# Tuning a minibinder against ribosomal protein L7Ae

The starting design was an 88-residue helical minibinder set against ribosomal protein L7Ae from Eubacteriaceae.

Target sequence: MDNEKFYSFLGLCQRAGQVVSGEVAVNLQIQKRKIHLIILAKDASDNTKKKYTYQSQKNKIPILIFGNKELLGRAIGKEYRALIGIKDKNMAINLINIQRINNIGGETRV

Starting binder sequence: DEESDLEELLEVLEDFDLEELRVVRRAANALLAGNEEEFEKIKKESKSKAIDQIADFLKRLYKNNPKLLERLARYLTRLIRKKEKKKQ

Structure prediction before any mutation:
Amino acid sequence: MDNEKFYSFLGLCQRAGQVVSGEVAVNLQIQKRKIHLIILAKDASDNTKKKYTYQSQKNKIPILIFGNKELLGRAIGKEYRALIGIKDKNMAINLINIQRINNIGGETRV
Amino acid sequence: DEESDLEELLEVLEDFDLEELRVVRRAANALLAGNEEEFEKIKKESKSKAIDQIADFLKRLYKNNPKLLERLARYLTRLIRKKEKKKQ
Repeated sequence: MDNEKFYSFLGLCQRAGQVVSGEVAVNLQIQKRKIHLIILAKDASDNTKKKYTYQSQKNKIPILIFGNKELLGRAIGKEYRALIGIKDKNMAINLINIQRINNIGGETRV
Repeated sequence: DEESDLEELLEVLEDFDLEELRVVRRAANALLAGNEEEFEKIKKESKSKAIDQIADFLKRLYKNNPKLLERLARYLTRLIRKKEKKKQ
């Protein structure tokens, strides 16, 4: 399965200024209703996965559990990143569609 | 890592309104002055979930690396000044 398209498009989102990463920043933007997709690394801790699954359900924000910290960080030009938020709704939809086509190791929840 | 978390916070502060930014700056300055009583008063009065999360982060910065808290306070001063000019 080729995940290259997902990471490439994520990089585009970052260059467009539509990516937020890290727990402090993502939680703040969720509270301000600026997040349309949560992306969580598969190798994030169980506590982190439970927290953001709850946040996804509470705020009705789709969540993808996809990739790993290293690849997610690299895609946005940063070091390891367990947690990413997408600010643009259309870009969020595109990422969900790319992941759905790949159908590998990720989950989409609404 | 506090430095990475700070960098990410700085990027999203542009989305905060002027009142929120002023509250965060007051809270940061209270900690830097060693006035925990004023800090807790500011936190209680805000009644904002976003401010509560930032306040917890500010305490962590002050405890672990107060130079990062100083950097945040300076950034807030510049950002507030920028937003005040746009409202004029």

The binder's first helix ran along the target, with Glu8, Glu11 and Asp15 forming salt bridges to the target's Arg81, Lys78 and Lys87, respectively. Glu20, in the second helix, paired with the target's Lys32. Alongside these charges, the binder's Asp5, Leu9, Val12, Phe16, Ile54 and Phe57 packed against a surface centered on the target helix bearing Val24, Ala25 and Leu28.

All structures and outcomes here were computed, not measured, and real binding may differ.

## Trial 1: S4A

The binder's Ser4, early in the first helix, hydrogen-bonded to the target's Arg81. Applied to the starting design, S4A yielded a binder of about the same predicted strength. Alanine made no lasting contact, and the binder's Phe16 also came off the target's Leu28. The hydrogen bond appeared dispensable, and the starting design was kept.

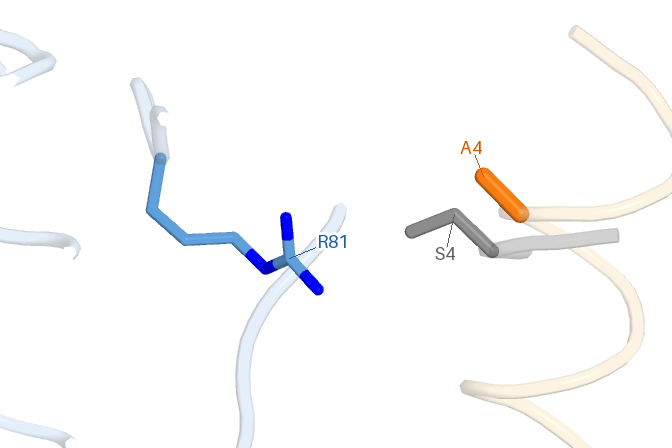
S4A near the target's Arg81, with the old side chain in gray, the new one in orange and the target in blue. These views use one predicted model apiece and draw its polar contacts as dashes; a bond that most other predictions lack is treated as absent in the text.

## Trial 2: E8D

Glu8, a turn further along, packed against and hydrogen-bonded to the target's Ser21 while pairing with Arg81. E8D yielded a binder predicted to grip the target far more firmly. Aspartate kept those contacts and added a salt bridge to the target's Lys78. Being one carbon shorter, it probably held its charge where both basic side chains could reach it. This became the best design so far.

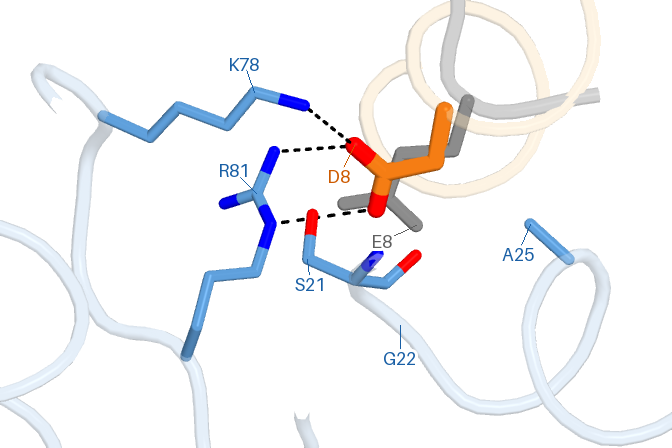
E8D with the target's Ser21, Gly22, Ala25, Lys78 and Arg81.

## Trial 3: F57L

Phe57, in the binder's fourth helix, rested on the target's Val24. The F57L mutation severely compromised predicted affinity. Leucine only grazed Val24, and the binder's Asp8 lost its hold on the target's Ser21. The larger ring may have both covered the valine and helped seat the first helix. Phe57 stayed.

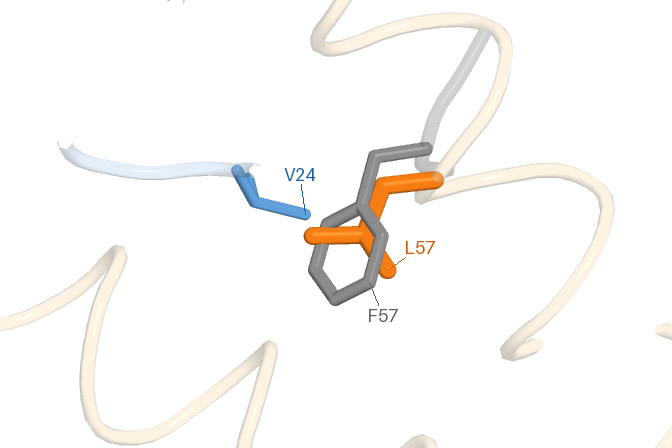
F57L beside the target's Val24.

## Trial 4: E11L and F16L

The binder's Glu11 paired with the target's Lys78, while Phe16, in the loop after the first helix, lay against the target's Leu28 and Lys32. The E11L and F16L variant showed much poorer predicted binding and was dropped.

Leu11 hardly reached Lys78, and Leu16 held only Leu28. The binder's Asp5 left the target's Val24, although Asp15 gained packing and a salt bridge with the target's Lys34. The lost charge, the lost ring or both could have been responsible.

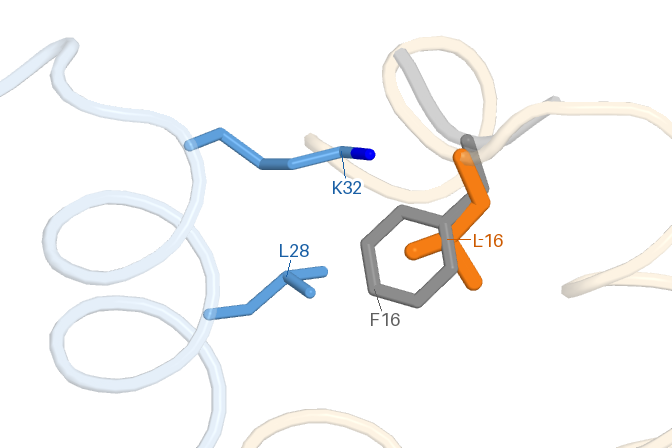
F16L with the target's Leu28 and Lys32, the old binder overlaid on the new pose.

## Trial 5: S4E

In the best design so far, Ser4 only brushed the target's Arg81. With S4E, predicted binding was roughly on par with that design. Glutamate packed against Arg81 and formed a salt bridge with it, but also approached the target's Glu79. Attraction and repulsion may have canceled, and the mutation was not adopted.

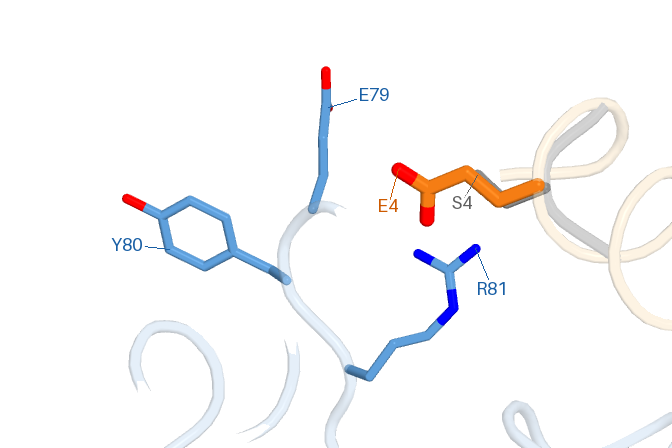
S4E with the target's Glu79, Tyr80 and Arg81.

## Trial 6: S4G

S4G removed the same serine's side chain altogether. It yielded a binder predicted to be about equivalent to the best design so far. Glycine, like serine, made only glancing contact with the target's Arg81. Together with the alanine and glutamate results, this suggested that little depended on position 4. Serine stayed.

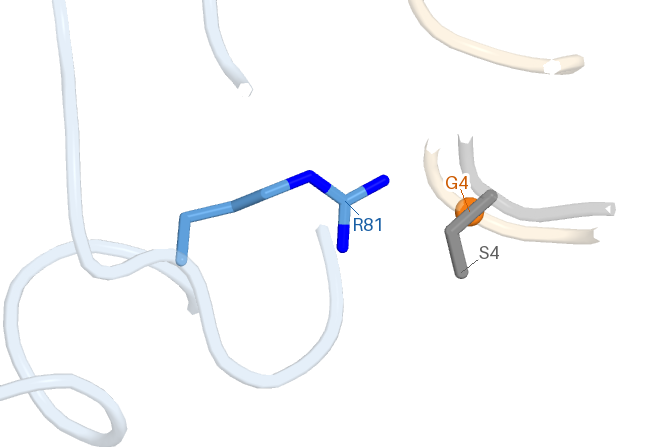
S4G near the target's Arg81.

## Trial 7: Q53H

Gln53, in the binder's fourth helix, skimmed the target's Asn27, Leu28 and Gln31. Q53H yielded a binder expected to grip about as firmly as the best design so far. Histidine settled against Asn27, but packing on that polar side chain apparently added little. The mutation was not kept.

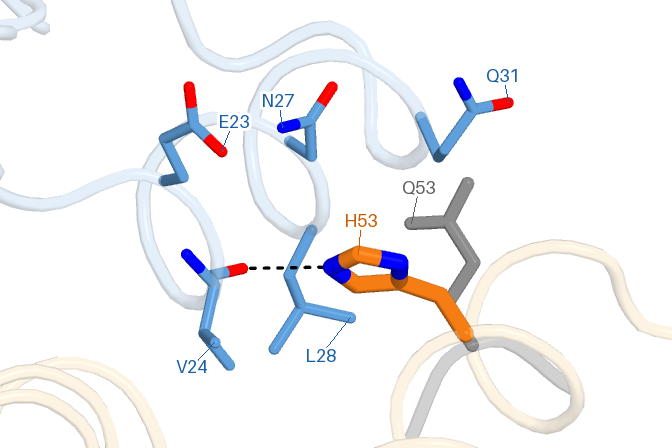
Q53H with the target's Glu23, Val24, Asn27, Leu28 and Gln31.

## Trial 8: D15P and E20A

The binder's Asp15, at the end of the first helix, paired with the target's Lys87, and Glu20 paired with the target's Lys32. Together, D15P and E20A compromised predicted affinity and were discarded.

Neither new residue kept a stable contact, though the binder's Glu7 picked up a salt bridge to the target's Arg81. Losing the lysine pairings was a plausible cause, and proline may also have strained the helix, but the effects could not be separated.

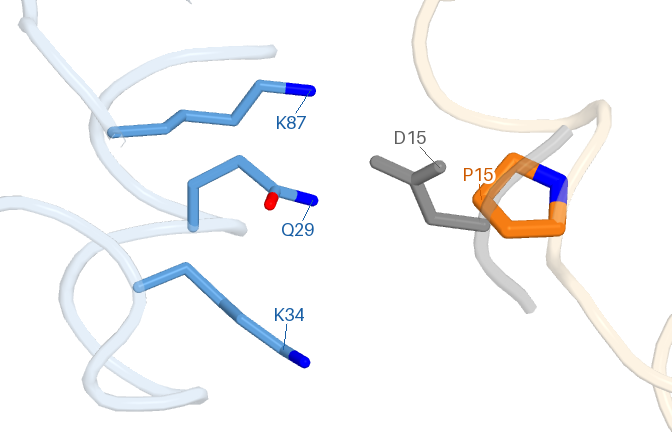
D15P with the target's Gln29, Lys34 and Lys87.

## Trial 9: E11M

E11M changed only the glutamate that paired with the target's Lys78. The variant showed poorer predicted binding than the best design so far. Methionine scarcely met the lysine, and new packing between the binder's Asp15 and the target's Lys34 did not compensate. Since methionine is long and flexible but neutral, the missing charge was the likely problem. Glu11 stayed.

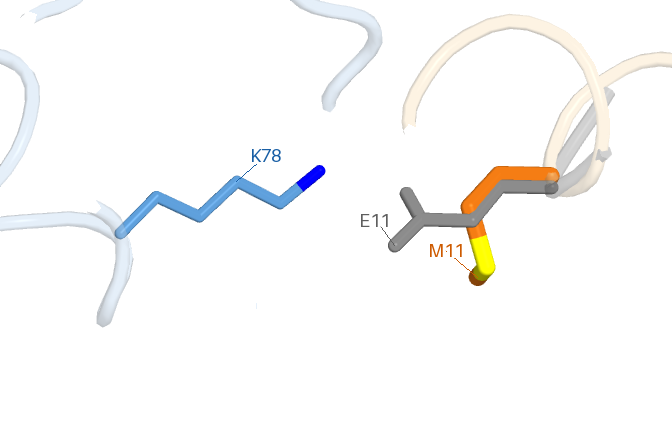
E11M beside the target's Lys78.

## Trial 10: E11K and A50S

E11K reversed the charge facing the target's Lys78, while A50S altered a fourth-helix alanine that lightly touched the target's Leu28. The prediction rated this binder looser than the best design so far, and neither mutation was carried forward.

Lys11 sat close to Lys78, while Ser50 merely brushed the target's Leu28 and Gln31. The binder's Ser4 regained its hydrogen bond to the target's Arg81. Repulsion between the lysines would fit the E11M result, although the serine's share was unknown.

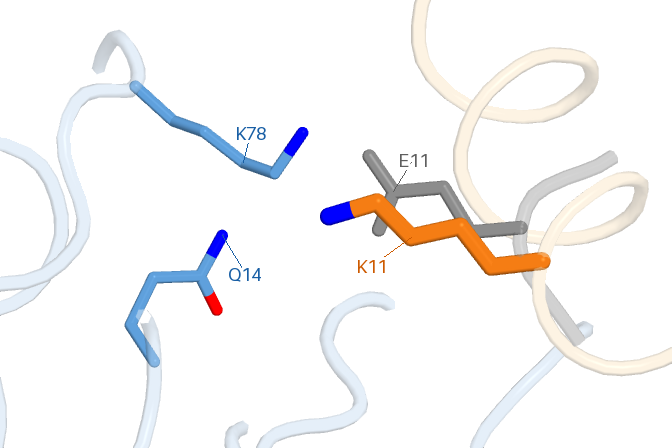
E11K with the target's Gln14 and Lys78.

## Trial 11: D5L

Asp5, in the binder's first helix, packed against the target's Val24. Applied to the best design so far, D5L yielded a much looser binder in the prediction and was rejected. Leucine still packed on Val24, but the binder's Asp8 lost its hydrogen bond to the target's Ser21. A hydrophobic residue might seem the natural partner for valine, yet the extra bulk may have nudged the helix out of place.

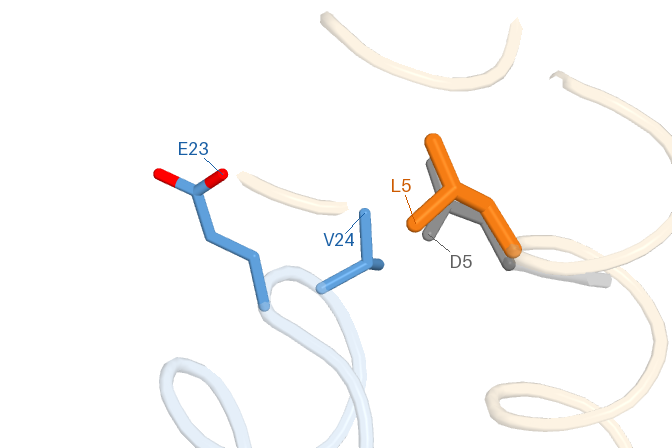
D5L with the target's Glu23 and Val24.

## Trial 12: F16R and R60A

The binder's Phe16 lay against the target's Leu28 and Lys32, and Arg60, in the fourth helix, grazed the target's Val24. F16R with R60A yielded a binder predicted to grip less firmly, so both were dropped.

Arg16 gave up the ring's packing and put a positive charge near Lys32, while Ala60 made no lasting contact. The binder also lost the Asp5 contact with Val24 and the salt bridges from Asp15 and Glu20 to the target's Lys87 and Lys32. Repulsion may have unsettled the loop, though R60A could have contributed.

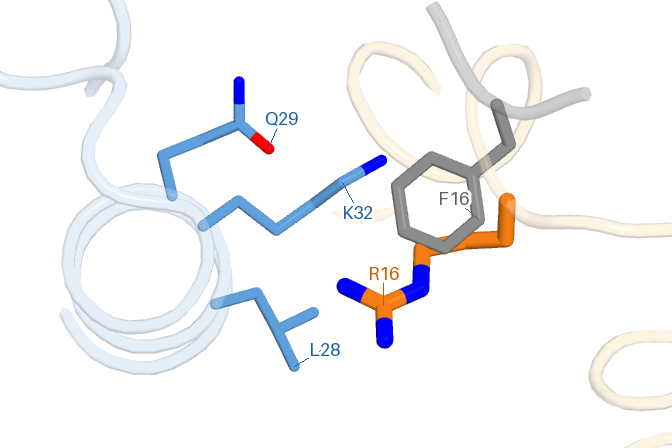
F16R with the target's Leu28, Gln29 and Lys32.

## Trial 13: E11L and R60I

This trial replaced Glu11, the partner of the target's Lys78, and Arg60, at the fringe of the target's Val24. The E11L and R60I mutations sharply compromised predicted affinity and were not kept. Leu11 barely reached the lysine, and Ile60 had no stable contact. The result fit the other losses at position 11, but its size could not be assigned to either mutation alone.

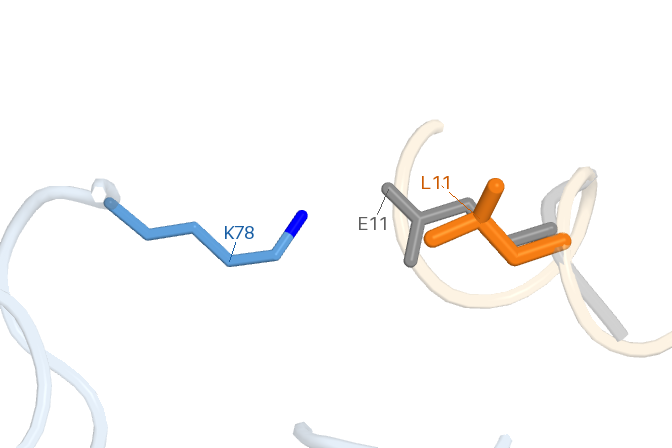
E11L beside the target's Lys78.

## Trial 14: D15E and A50S

The binder's Asp15 paired with the target's Lys87, and Ala50 lightly touched the target's Leu28. The D15E and A50S variant showed better predicted binding and became the best design so far.

Glu15 kept Lys87, added a salt bridge to the target's Lys34 and hydrogen-bonded to the target's Gln29. Ser50 only skimmed the target's Leu28, Gln31 and Lys32. Elsewhere, the binder's Glu7 paired with the target's Arg81, and Val12 left the target's Val20. Glutamate's longer reach offered a plausible explanation, but neither mutation was tested alone.

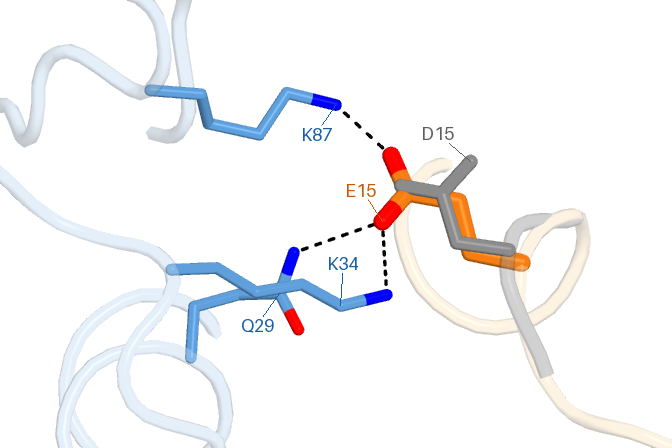
D15E with the target's Gln29, Lys34 and Lys87.

## Trial 15: Q53I

In this updated design, Gln53 packed against the target's Leu28. With Q53I, the binder was predicted to be tighter still, making it the best design so far. Isoleucine packed on both Leu28 and the target's Asn27. Histidine had engaged only Asn27 in the earlier design, so the gain probably came from a branched, nonpolar side chain fitting against the leucine.

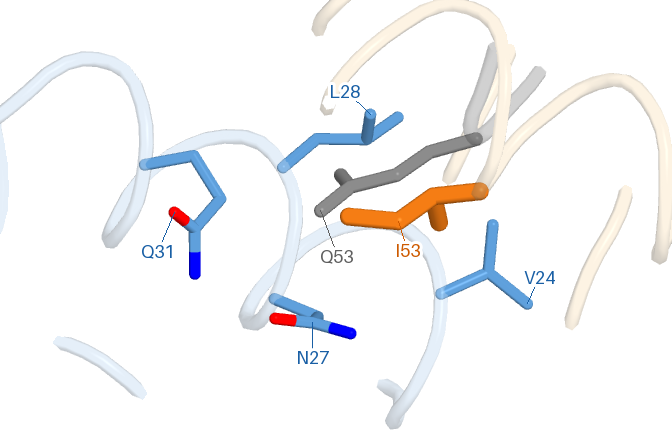
Q53I with the target's Val24, Asn27, Leu28 and Gln31.

## Trial 16: F16Y and I53F

The binder's Phe16 touched the target's Leu28 and Lys32, while Ile53 touched Asn27 and Leu28. Applied together, F16Y and I53F yielded a far looser predicted binder, and both were discarded.

Tyr16 held only Lys32, whereas Phe53 kept isoleucine's contacts and extended to the target's Val24. In the first helix, Glu7 lost its salt bridge to the target's Arg81 and Asp8 its hydrogen bond to the target's Ser21. Either larger side chain may have shifted the binder at the expense of those polar contacts.

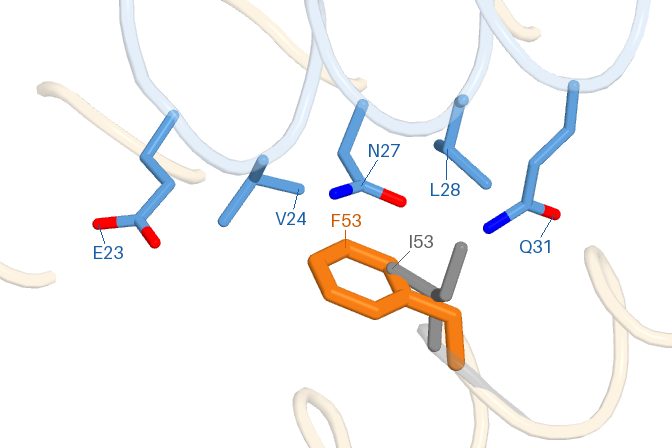
I53F with the target's Glu23, Val24, Asn27, Leu28 and Gln31.

## Trial 17: D5F

D5F put an aromatic ring where Asp5 packed against the target's Val24. It yielded a binder predicted to grip far less firmly than the best design so far, and Asp5 stayed. The prediction did not settle on a reliable pose, so no new contacts could be read from it. As with leucine, the site may not have suited a larger hydrophobic residue.

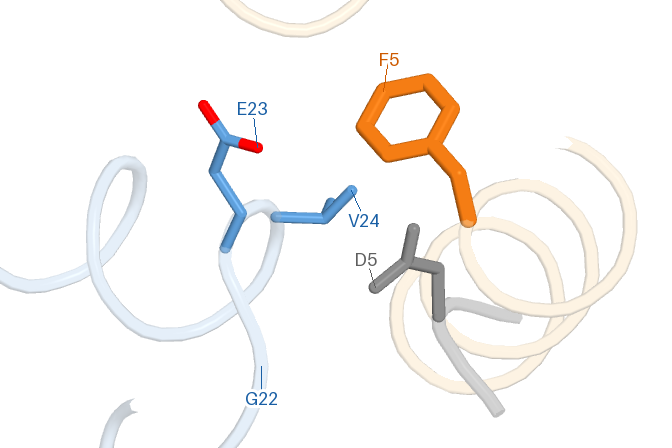
D5F with the target's Gly22, Glu23 and Val24.

## What the target wants from a binder

The best design overall came from trial 15 and carried E8D, D15E, A50S and Q53I. Its interface was modelled with confidence, and its predicted binding was far better than that of the starting design.

Final binder sequence: DEESDLEDLLEVLEEFDLEELRVVRRAANALLAGNEEEFEKIKKESKSKSIDIIADFLKRLYKNNPKLLERLARYLTRLIRKKEKKKQ

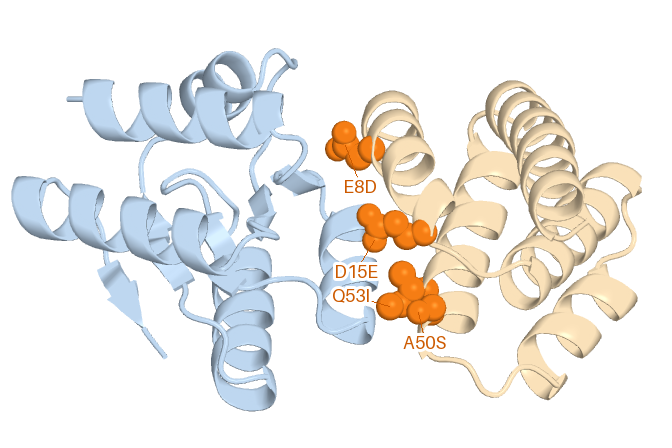
The final complex, with the target in pale blue, the binder in pale orange and side chains that differ from the start as orange spheres.

The predictions favored acidic residues facing the target's lysines and arginine, with length suited to each site. The short Asp8 gave the clearest gain, and in the final design it bridged the target's Lys78 and Arg81 while hydrogen-bonding to Ser21 and the backbone of Gly22. Every variant that replaced Glu11, the other partner of Lys78, fared worse. The longer Glu15 reached the target's Gln29, Lys34 and Lys87, though its gain was shared with A50S. The binder's Glu7 and Glu20 completed the pattern at Arg81 and Lys32.

On the target's helix, the predictions favored well-fitted nonpolar packing, with the binder's Phe57 on Val24, Ile53 on Leu28 and, less certainly because it was never changed alone, Phe16 on Leu28 and Lys32. The binder's Val12 and Ile54 also packed on this helix but went untested, while position 4 tolerated everything tried.

The changes to avoid, going by these predictions, were a neutral or positive residue at position 11, shrinking Phe57 to leucine and a bulky hydrophobic residue in place of Asp5. Several of the largest losses also broke the hydrogen bond from the binder's Asp8 to the target's Ser21, so the favored packing was the kind that left the first helix's polar contacts intact.